Substitutions in a minibinder against a Burkholderia carrier domain-containing protein

The starting design is a helical minibinder of 79 residues that sets its second and third helices against a carrier domain-containing protein from Burkholderia. Every structure and outcome here is predicted by a structural model, so the effects are plausible but have not been measured.

Target sequence, which may be one domain of the protein: MSVTWSKTMTTPETSSPVQSAELIAQMLLQIVPDVLKRAEVSSGEDLFATYGMQSLTALRVVVAMRARNIGLSIGDLYLHRTIDAVAGHLASVSASAPRT

Starting design: SIEEMERRIRRRLRRRNERLLRRAANNPNIPARVFQAYRRAVEHFFSELADPDADTGLLIQHAQELVQWYNRIVARYPQ

This is the structural model for those sequences.
């Protein structure tokens, strides 16, 4: 019922490796709570200041995302700090990184 | 002993990253936001190095990530 593709559904999509920020954020929302041993985290909260992310927990997130073919780095976490900002950054880099 | 070997490894990891942090601090072309993020990550790593329960293999891997990040920073902001 509520799926309306009417006016904008003809947008062709470049295939394969471009990941949307929404998809990346959903992956992080599944991974980060398990790594931090929390029931859930807010995608807009500072992972370090609010949830106490540190050295090895950040590395575990990086490793888990790389297992899903998302090139997250430690620097991405420390620079962008929230799931939403990290996901937005990774999506923008994926769209503009033809050399891989 | 194994414990002595791991202490020696951890000291080496600390000294290397201290050196890189000093080089970053002395590079005026690195934006303050980037430097502070890098410094915070290195300081977190140092606190993990002091934790005897932290896995040394994971600490080695983390140190490699920090070195790679340093190399990307200086490639973008050369002196």
């Amino acid at each position: 019922m509520s799926v309306t593709w009417s006016k904008t559904m003809t947008t062709p999509e470049t295939s394969s490796p471009v990941q949307s920020a929404e998809l990346i954020a959903q992956m992080l929302l599944q991974i980060v709570p398990d790594v931090l041993k929390r029931a859930e985290v807010s995608s807009g909260e500072d992972l370090f200041a609010t949830y106490g992310m540190q050295s090895l927990t950040a590395l575990r997130v990086v490793v888990a995302m790389r297992a899903r073919n998302i090139g997250l780095s430690i620097g991405d976490l420390y620079l962008h700090r929230t799931i939403d900002a990290v996901a937005g950054h990774l999506a923008s880099v994926s769209a503009s990184a033809p050399r891989t | 002993s194994i414990e002595e070997m791991e202490r020696r490894i951890r000291r080496r990891l600390r000294r290397r990253n201290e050196r890189l942090l000093r080089r970053a601090a002395n590079n005026p072309n690195i934006p303050a936001r980037v430097f502070q993020a890098y410094r915070r990550a290195v300081e977190h790593f140092f606190s993990e190095l002091a934790d005897p329960d932290a896995d040394t293999g994971l600490l080695i891997q983390h140190a490699q990530e920090l070195v790679q990040w340093y190399n990307r920073i200086v490639a973008r902001y050369p002196q």

On binder helix 2, A37, R40, A41 and H44 gather around target Y78, R33 hydrogen-bonds to the backbone of target L79, and E48 rests against target S55 and L56. On helix 3, binder L59, Q61 and H62 cover the patch formed by target S55, L56, L59 and I74. Farther along, binder E65 pairs with target R66, and binder W69 lies across target I74, G75, Y78 and L79. Each trial changes the binder alone and builds on the current lead, which at first is the starting design.

1. What does F45→I do on helix 2, where the phenylalanine only grazes target S55? Result: The variant performs on a par with the starting design in silico and is not kept. Isoleucine grazes the same serine, while binder H44 loses its packing and binder H62 its hydrogen bond to that residue. The aromatic ring seems to matter little here.

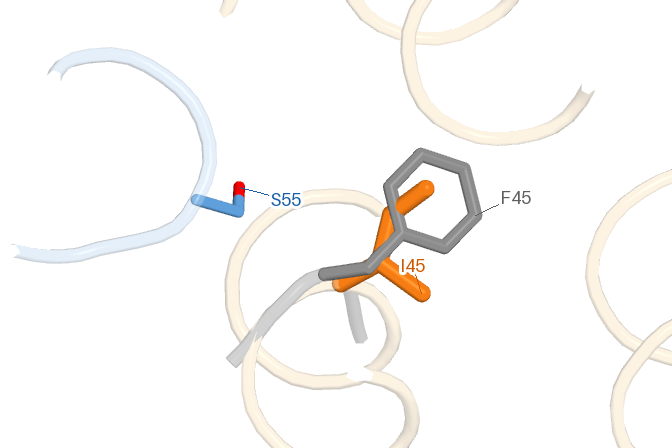
F45→I beside target S55, with the old side chain in gray, the new one in orange and target residues in blue. Only one of the repeated predictions is pictured each time, with dashes for its possible hydrogen bonds; a bond that most other predictions lack is treated as absent in the text.

2. How do F46→L and L58→E fare together, when F46 has no steady target contact and L58 only brushes target L56, L59 and R60? Result: The pair outperforms the starting design in silico and becomes the current lead. L46 also stays clear of the target, but E58 forms a salt bridge with target R60. That charge pair is the likelier source of the gain, although this trial does not separate the two substitutions.

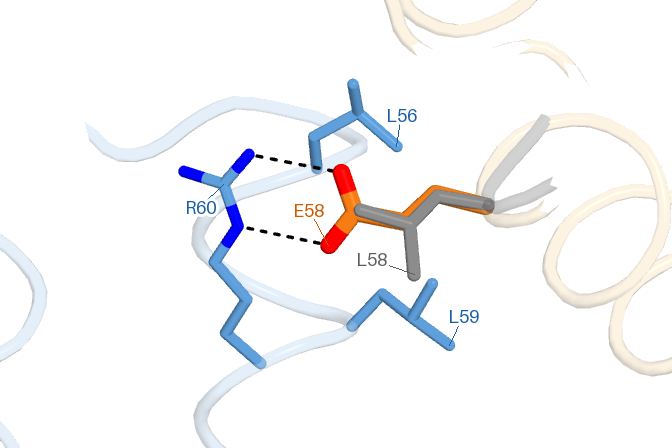
L58→E with target L56, L59 and R60.

3. What follows from E65→H, which replaces a helix 3 glutamate that pairs with target R66 and lies against target I74? Result: In silico, the variant underperforms the current lead. Histidine touches target L59 and I74, but the salt bridge is gone. A mostly neutral ring is probably a poor replacement for a negative charge beside this arginine.

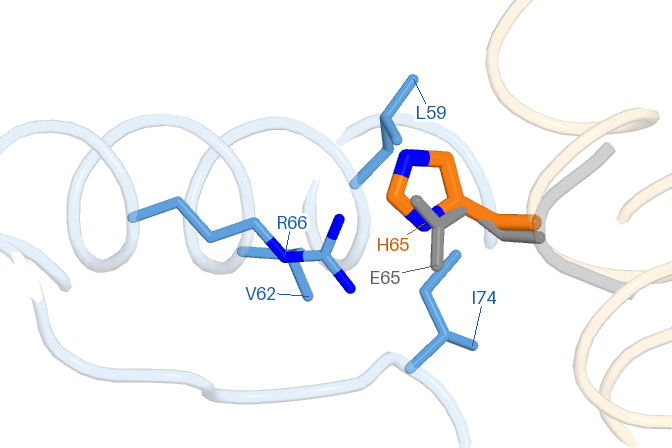
E65→H with target L59, V62, R66 and I74.

4. How does the design respond to A37→Y, where a helix 2 alanine sits against target Y78 and L79? Result: It underperforms the current lead by a wide margin in silico. Tyrosine keeps both neighbors and also reaches target R81, so the contacts alone do not explain the drop. Possibly the large ring stops the helix from settling as closely as a methyl group allows.

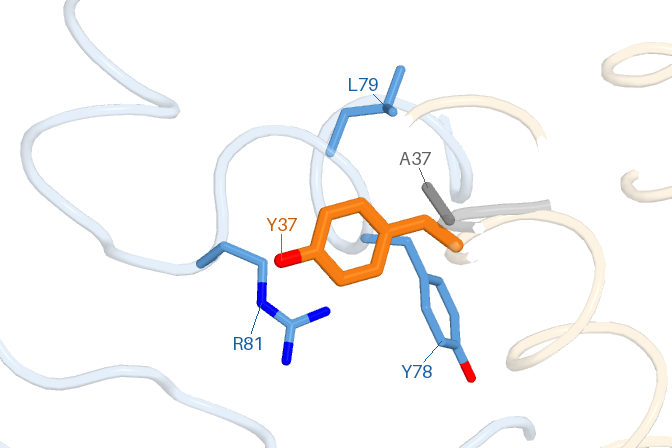
A37→Y with target Y78, L79 and R81.

5. What is the effect of L59→A on binder helix 3, where the leucine now makes only light contact with target L56? Result: The substitution underperforms the current lead in silico. Alanine has no steady target contact, and binder E58 comes to rest against target L56. The leucine may provide useful hydrophobic cover or support the binder's own fold.

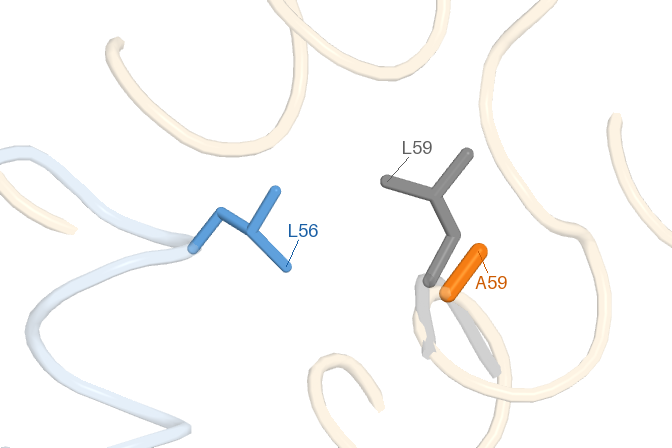
Binder L59→A beside target L56.

6. What happens with A41→F and W69→N, given that A41 touches target Y78 and W69 spans target I74, G75, Y78 and L79? Result: The combination greatly underperforms the current lead in silico. The model cannot place the binder with confidence, so there are no new contacts to read. Crowding at position 41 and the loss of a broad nonpolar surface at position 69 could each contribute.

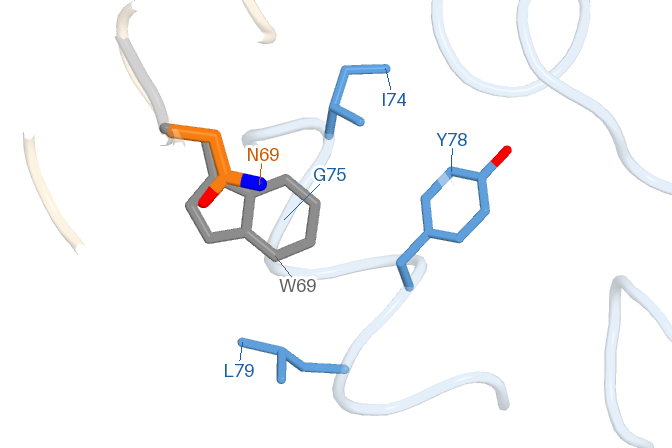
W69→N with target I74, G75, Y78 and L79, the variant laid onto the earlier design's pose.

7. Where do R33→L and E58→I leave the design, when R33 hydrogen-bonds to the backbone of target L79 and E58 pairs with target R60? Result: This variant underperforms the current lead heavily in silico. L33 makes no lasting target contact, and I58 lies against target L56 with no salt bridge. Neither nonpolar side chain can reproduce the polar interaction it replaces, which probably explains the decline, though the share of each is unknown.

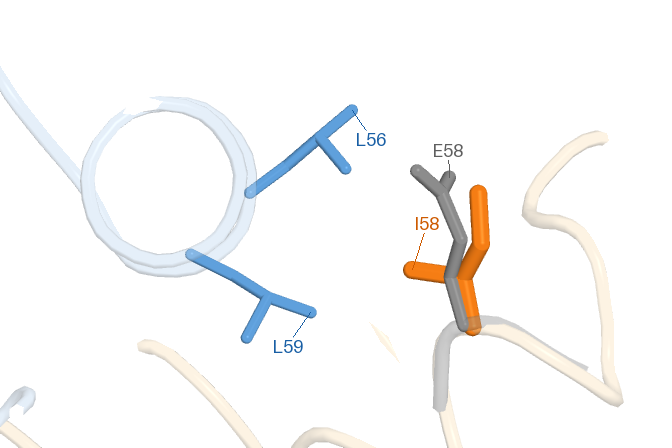
E58→I with target L56 and L59, the old binder laid onto the new pose.

8. What comes of F45→Y with E65→D, which adds a hydroxyl to the ring grazing target S55 and shortens the acid that meets target R66 and I74? Result: Together they underperform the current lead in silico. Y45 still grazes the serine, and D65 retains both the salt bridge and the packing, so the contacts offer no clear explanation. Aspartate may reach the arginine with poorer geometry, but the tyrosine could also be responsible.

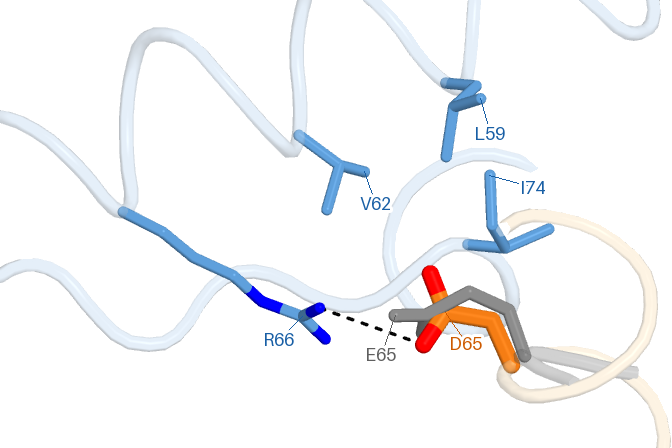
E65→D with target L59, V62, R66 and I74.

9. What does W69→T do by itself to the helix 3 contact with target I74, G75, Y78 and L79? Result: The variant underperforms the current lead by a large margin in silico. No reliable placement on the target emerges. Threonine is much too small to cover the same surface as an indole ring, which suggests that the tryptophan is a main anchor.

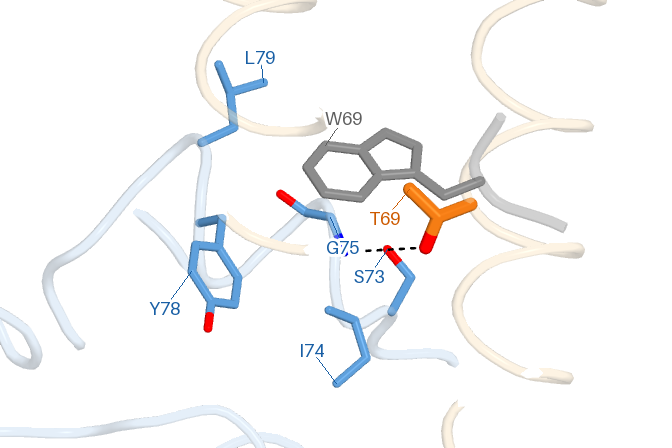
W69→T with target S73, I74, G75, Y78 and L79.

10. How do E58→D and E65→D fare, keeping the charge but shortening the side chains that pair with target R60 and R66? Result: In silico, the two aspartates sharply underperform the current lead. Both salt bridges disappear: D58 only skims target L56 and L59, and D65 skims target L59, R66 and I74. Binder H62 also loses its hydrogen bond to target S55. Reach appears to matter along with charge. D65 does form its bridge in trial 8, so shortening both acids may be more than the interface can adjust to.

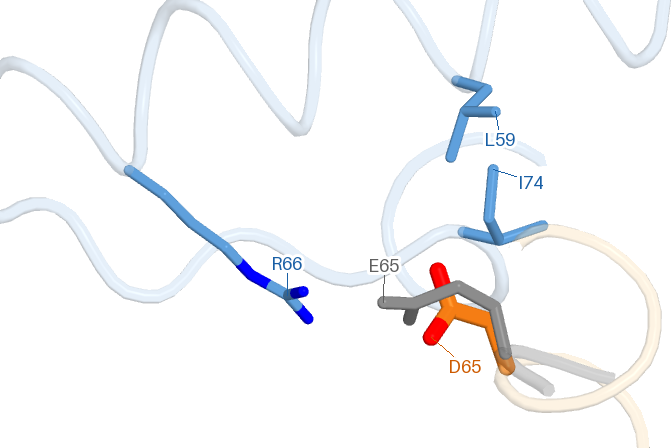
E65→D with target L59, R66 and I74.

11. What happens when E58→Q neutralizes the partner of target R60 and W69→T replaces the ring over target I74, G75, Y78 and L79? Result: The design greatly underperforms the current lead in silico. Its position on the target is uncertain. Since W69→T causes a large drop alone, this trial says little about glutamine at position 58.

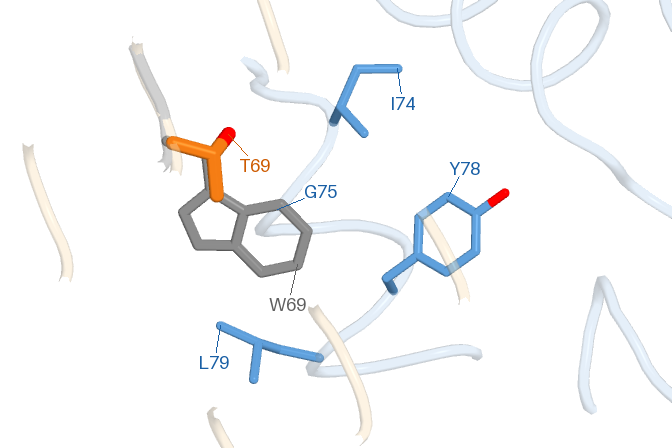
W69→T with target I74, G75, Y78 and L79, the variant laid onto the earlier design's pose.

12. How does A37→V, next to target Y78 and L79, combine with E65→D, next to target R66 and I74? Result: By a wide margin, the pair underperforms the current lead in silico. The model finds no dependable arrangement for the complex. Valine branches close to the backbone and suits a helix less well than alanine, which may add to any cost of the shorter acid.

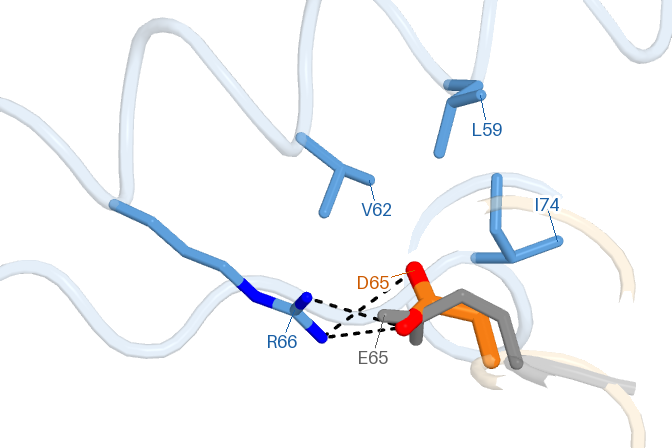
E65→D with target L59, V62, R66 and I74.

13. What do A37→L and R40→Y do, when A37 meets target Y78 and L79, and R40 lies on target Y78 near the like charge of target R81? Result: They underperform the current lead in silico. Y40 keeps contact with target Y78, but L37 touches only target L79. Binder H44 loses its hydrogen bond to target Y78 and its packing against target Y78 and S55, while binder R72 gains a hydrogen bond to target S73. The new side chains may shift helix 2 and draw H44 away.

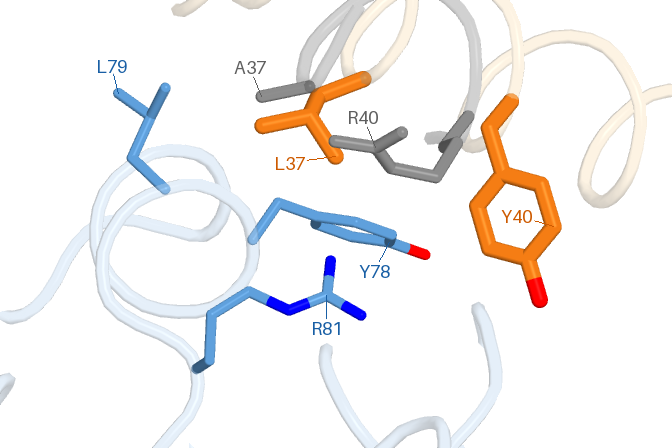
A37→L and R40→Y with target Y78, L79 and R81.

14. What is the effect of A41→K, at a helix 2 alanine that rests against target Y78? Result: The lysine variant underperforms the current lead severely in silico. It cannot be positioned on the target with confidence. A long, charged side chain probably finds neither room nor a compensating charge where the methyl group fits.

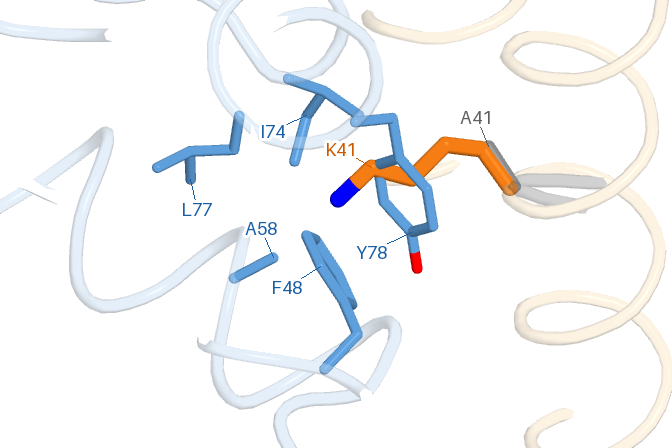
A41→K with target F48, A58, I74, L77 and Y78, the variant laid onto the earlier design's pose.

15. How does H62→V fare on helix 3, where the histidine hydrogen-bonds to target S55 and sits against target S55 and I74? Result: The variant outperforms the current lead in silico and takes its place. Valine gives up the hydrogen bond and nestles against target S55, L56 and L59. Binder E58 gains contact with target L59, while binder H44 loses contact with target S55. A compact nonpolar side chain seems to suit this leucine-lined patch better than a larger polar ring.

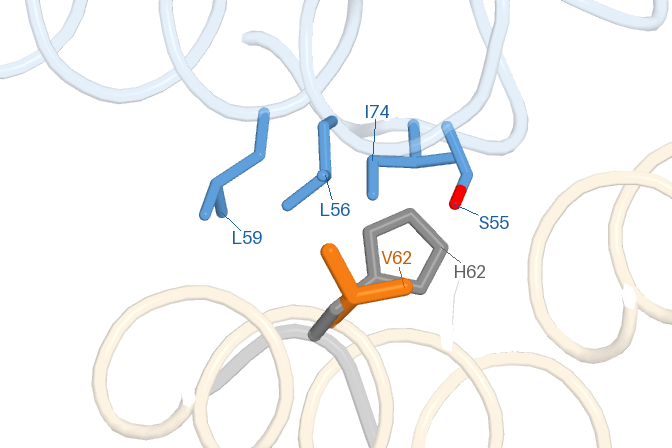
H62→V with target S55, L56, L59 and I74.

16. What does A54→L change in a binder loop, where the alanine just brushes target L56? Result: The design is about level with the current lead in silico, and the substitution is not carried forward. L54 and binder E58 now press against target L56, but binder L59 loses that contact and E58 leaves target L59. The gains and losses may simply offset each other.

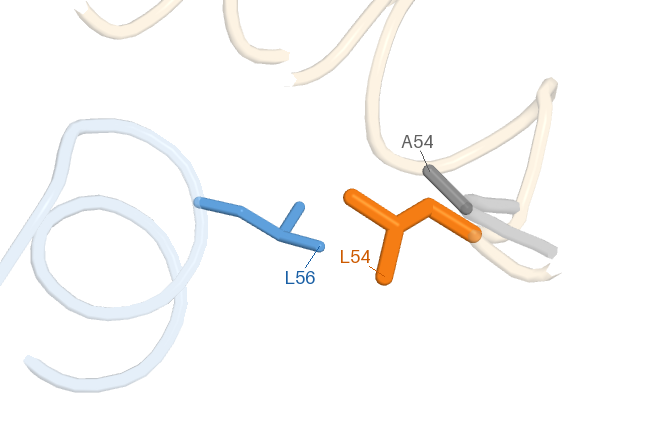
A54→L beside target L56.

17. What follows from A32→R and R40→L, when A32 has no steady target contact and R40 touches target Y78 close to target R81? Result: In silico there is no clear change, so the current lead stays. R32 remains off the target, and L40 keeps the contact with target Y78 while removing the like-charge pairing. This suggests that the repulsion is mild and that a nonpolar chain can do the arginine's packing.

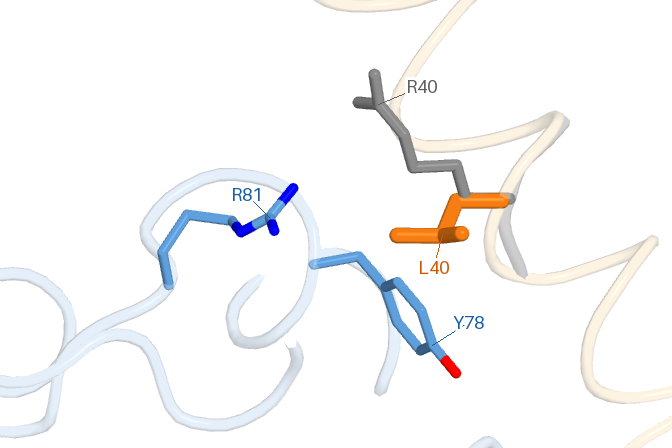
R40→L with target Y78 and R81.

18. How do R33→V and V62→A fare, when R33 hydrogen-bonds to the backbone of target L79 and binder V62 meets target S55, L56 and L59? Result: The pair roughly matches the current lead in silico and is not adopted. V33 only grazes target L79, A62 lightly touches target L56 and L59, and binder E58 loses contact with target L59. The thinner contacts do not explain the even outcome. Unless the substitutions offset each other, the R33 hydrogen bond looks dispensable, and trial 15 may owe as much to removing histidine as to adding valine.

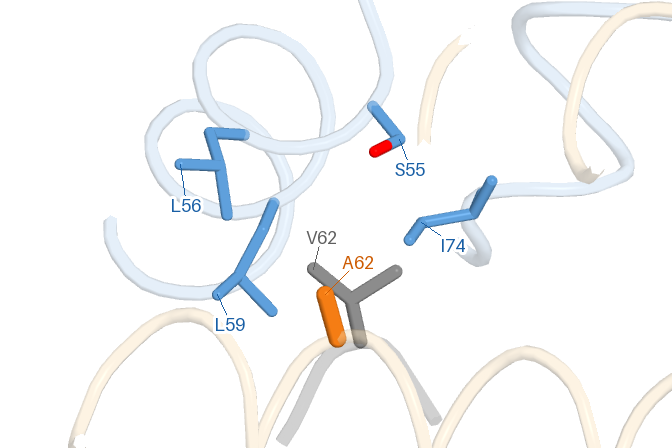
Binder V62→A with target S55, L56, L59 and I74.

The best design overall is the lead from trial 15, which carries F46→L, L58→E and H62→V. It far outperforms the starting design in silico, and its interface is predicted with confidence.

Final design: SIEEMERRIRRRLRRRNERLLRRAANNPNIPARVFQAYRRAVEHFLSELADPDADTGELIQVAQELVQWYNRIVARYPQ

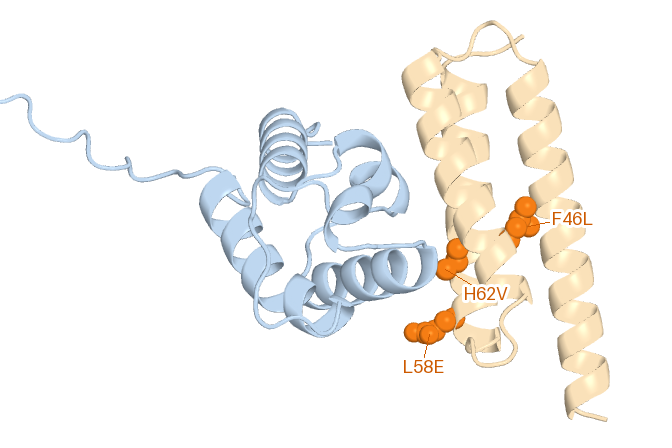
The whole final complex, with the target in pale blue, the binder in pale orange and the side chains of F46→L, L58→E and H62→V as orange spheres.

What does this target want from a binder? The predictions favor a broad aromatic side chain, here tryptophan, at binder position 69 over target G75, Y78 and L79. They favor alanines at positions 37 and 41, which probably let helix 2 sit close to target Y78, and glutamates at 58 and 65, long enough to reach target R60 and R66. Near target L56, they favor leucine at binder position 59 and a small nonpolar residue at 62. In the final model, binder H44 hydrogen-bonds to target Y78 and binder E48 to target S55 and the backbone of target L56, though neither position is varied.

The predictions disfavor a small polar residue at position 69, added bulk at 37, lysine at 41, and designs that lose either salt bridge or shorten both acids. Binder positions 32, 33, 40, 45 and 54 appear more forgiving, since each is changed in at least one variant with no clear predicted cost.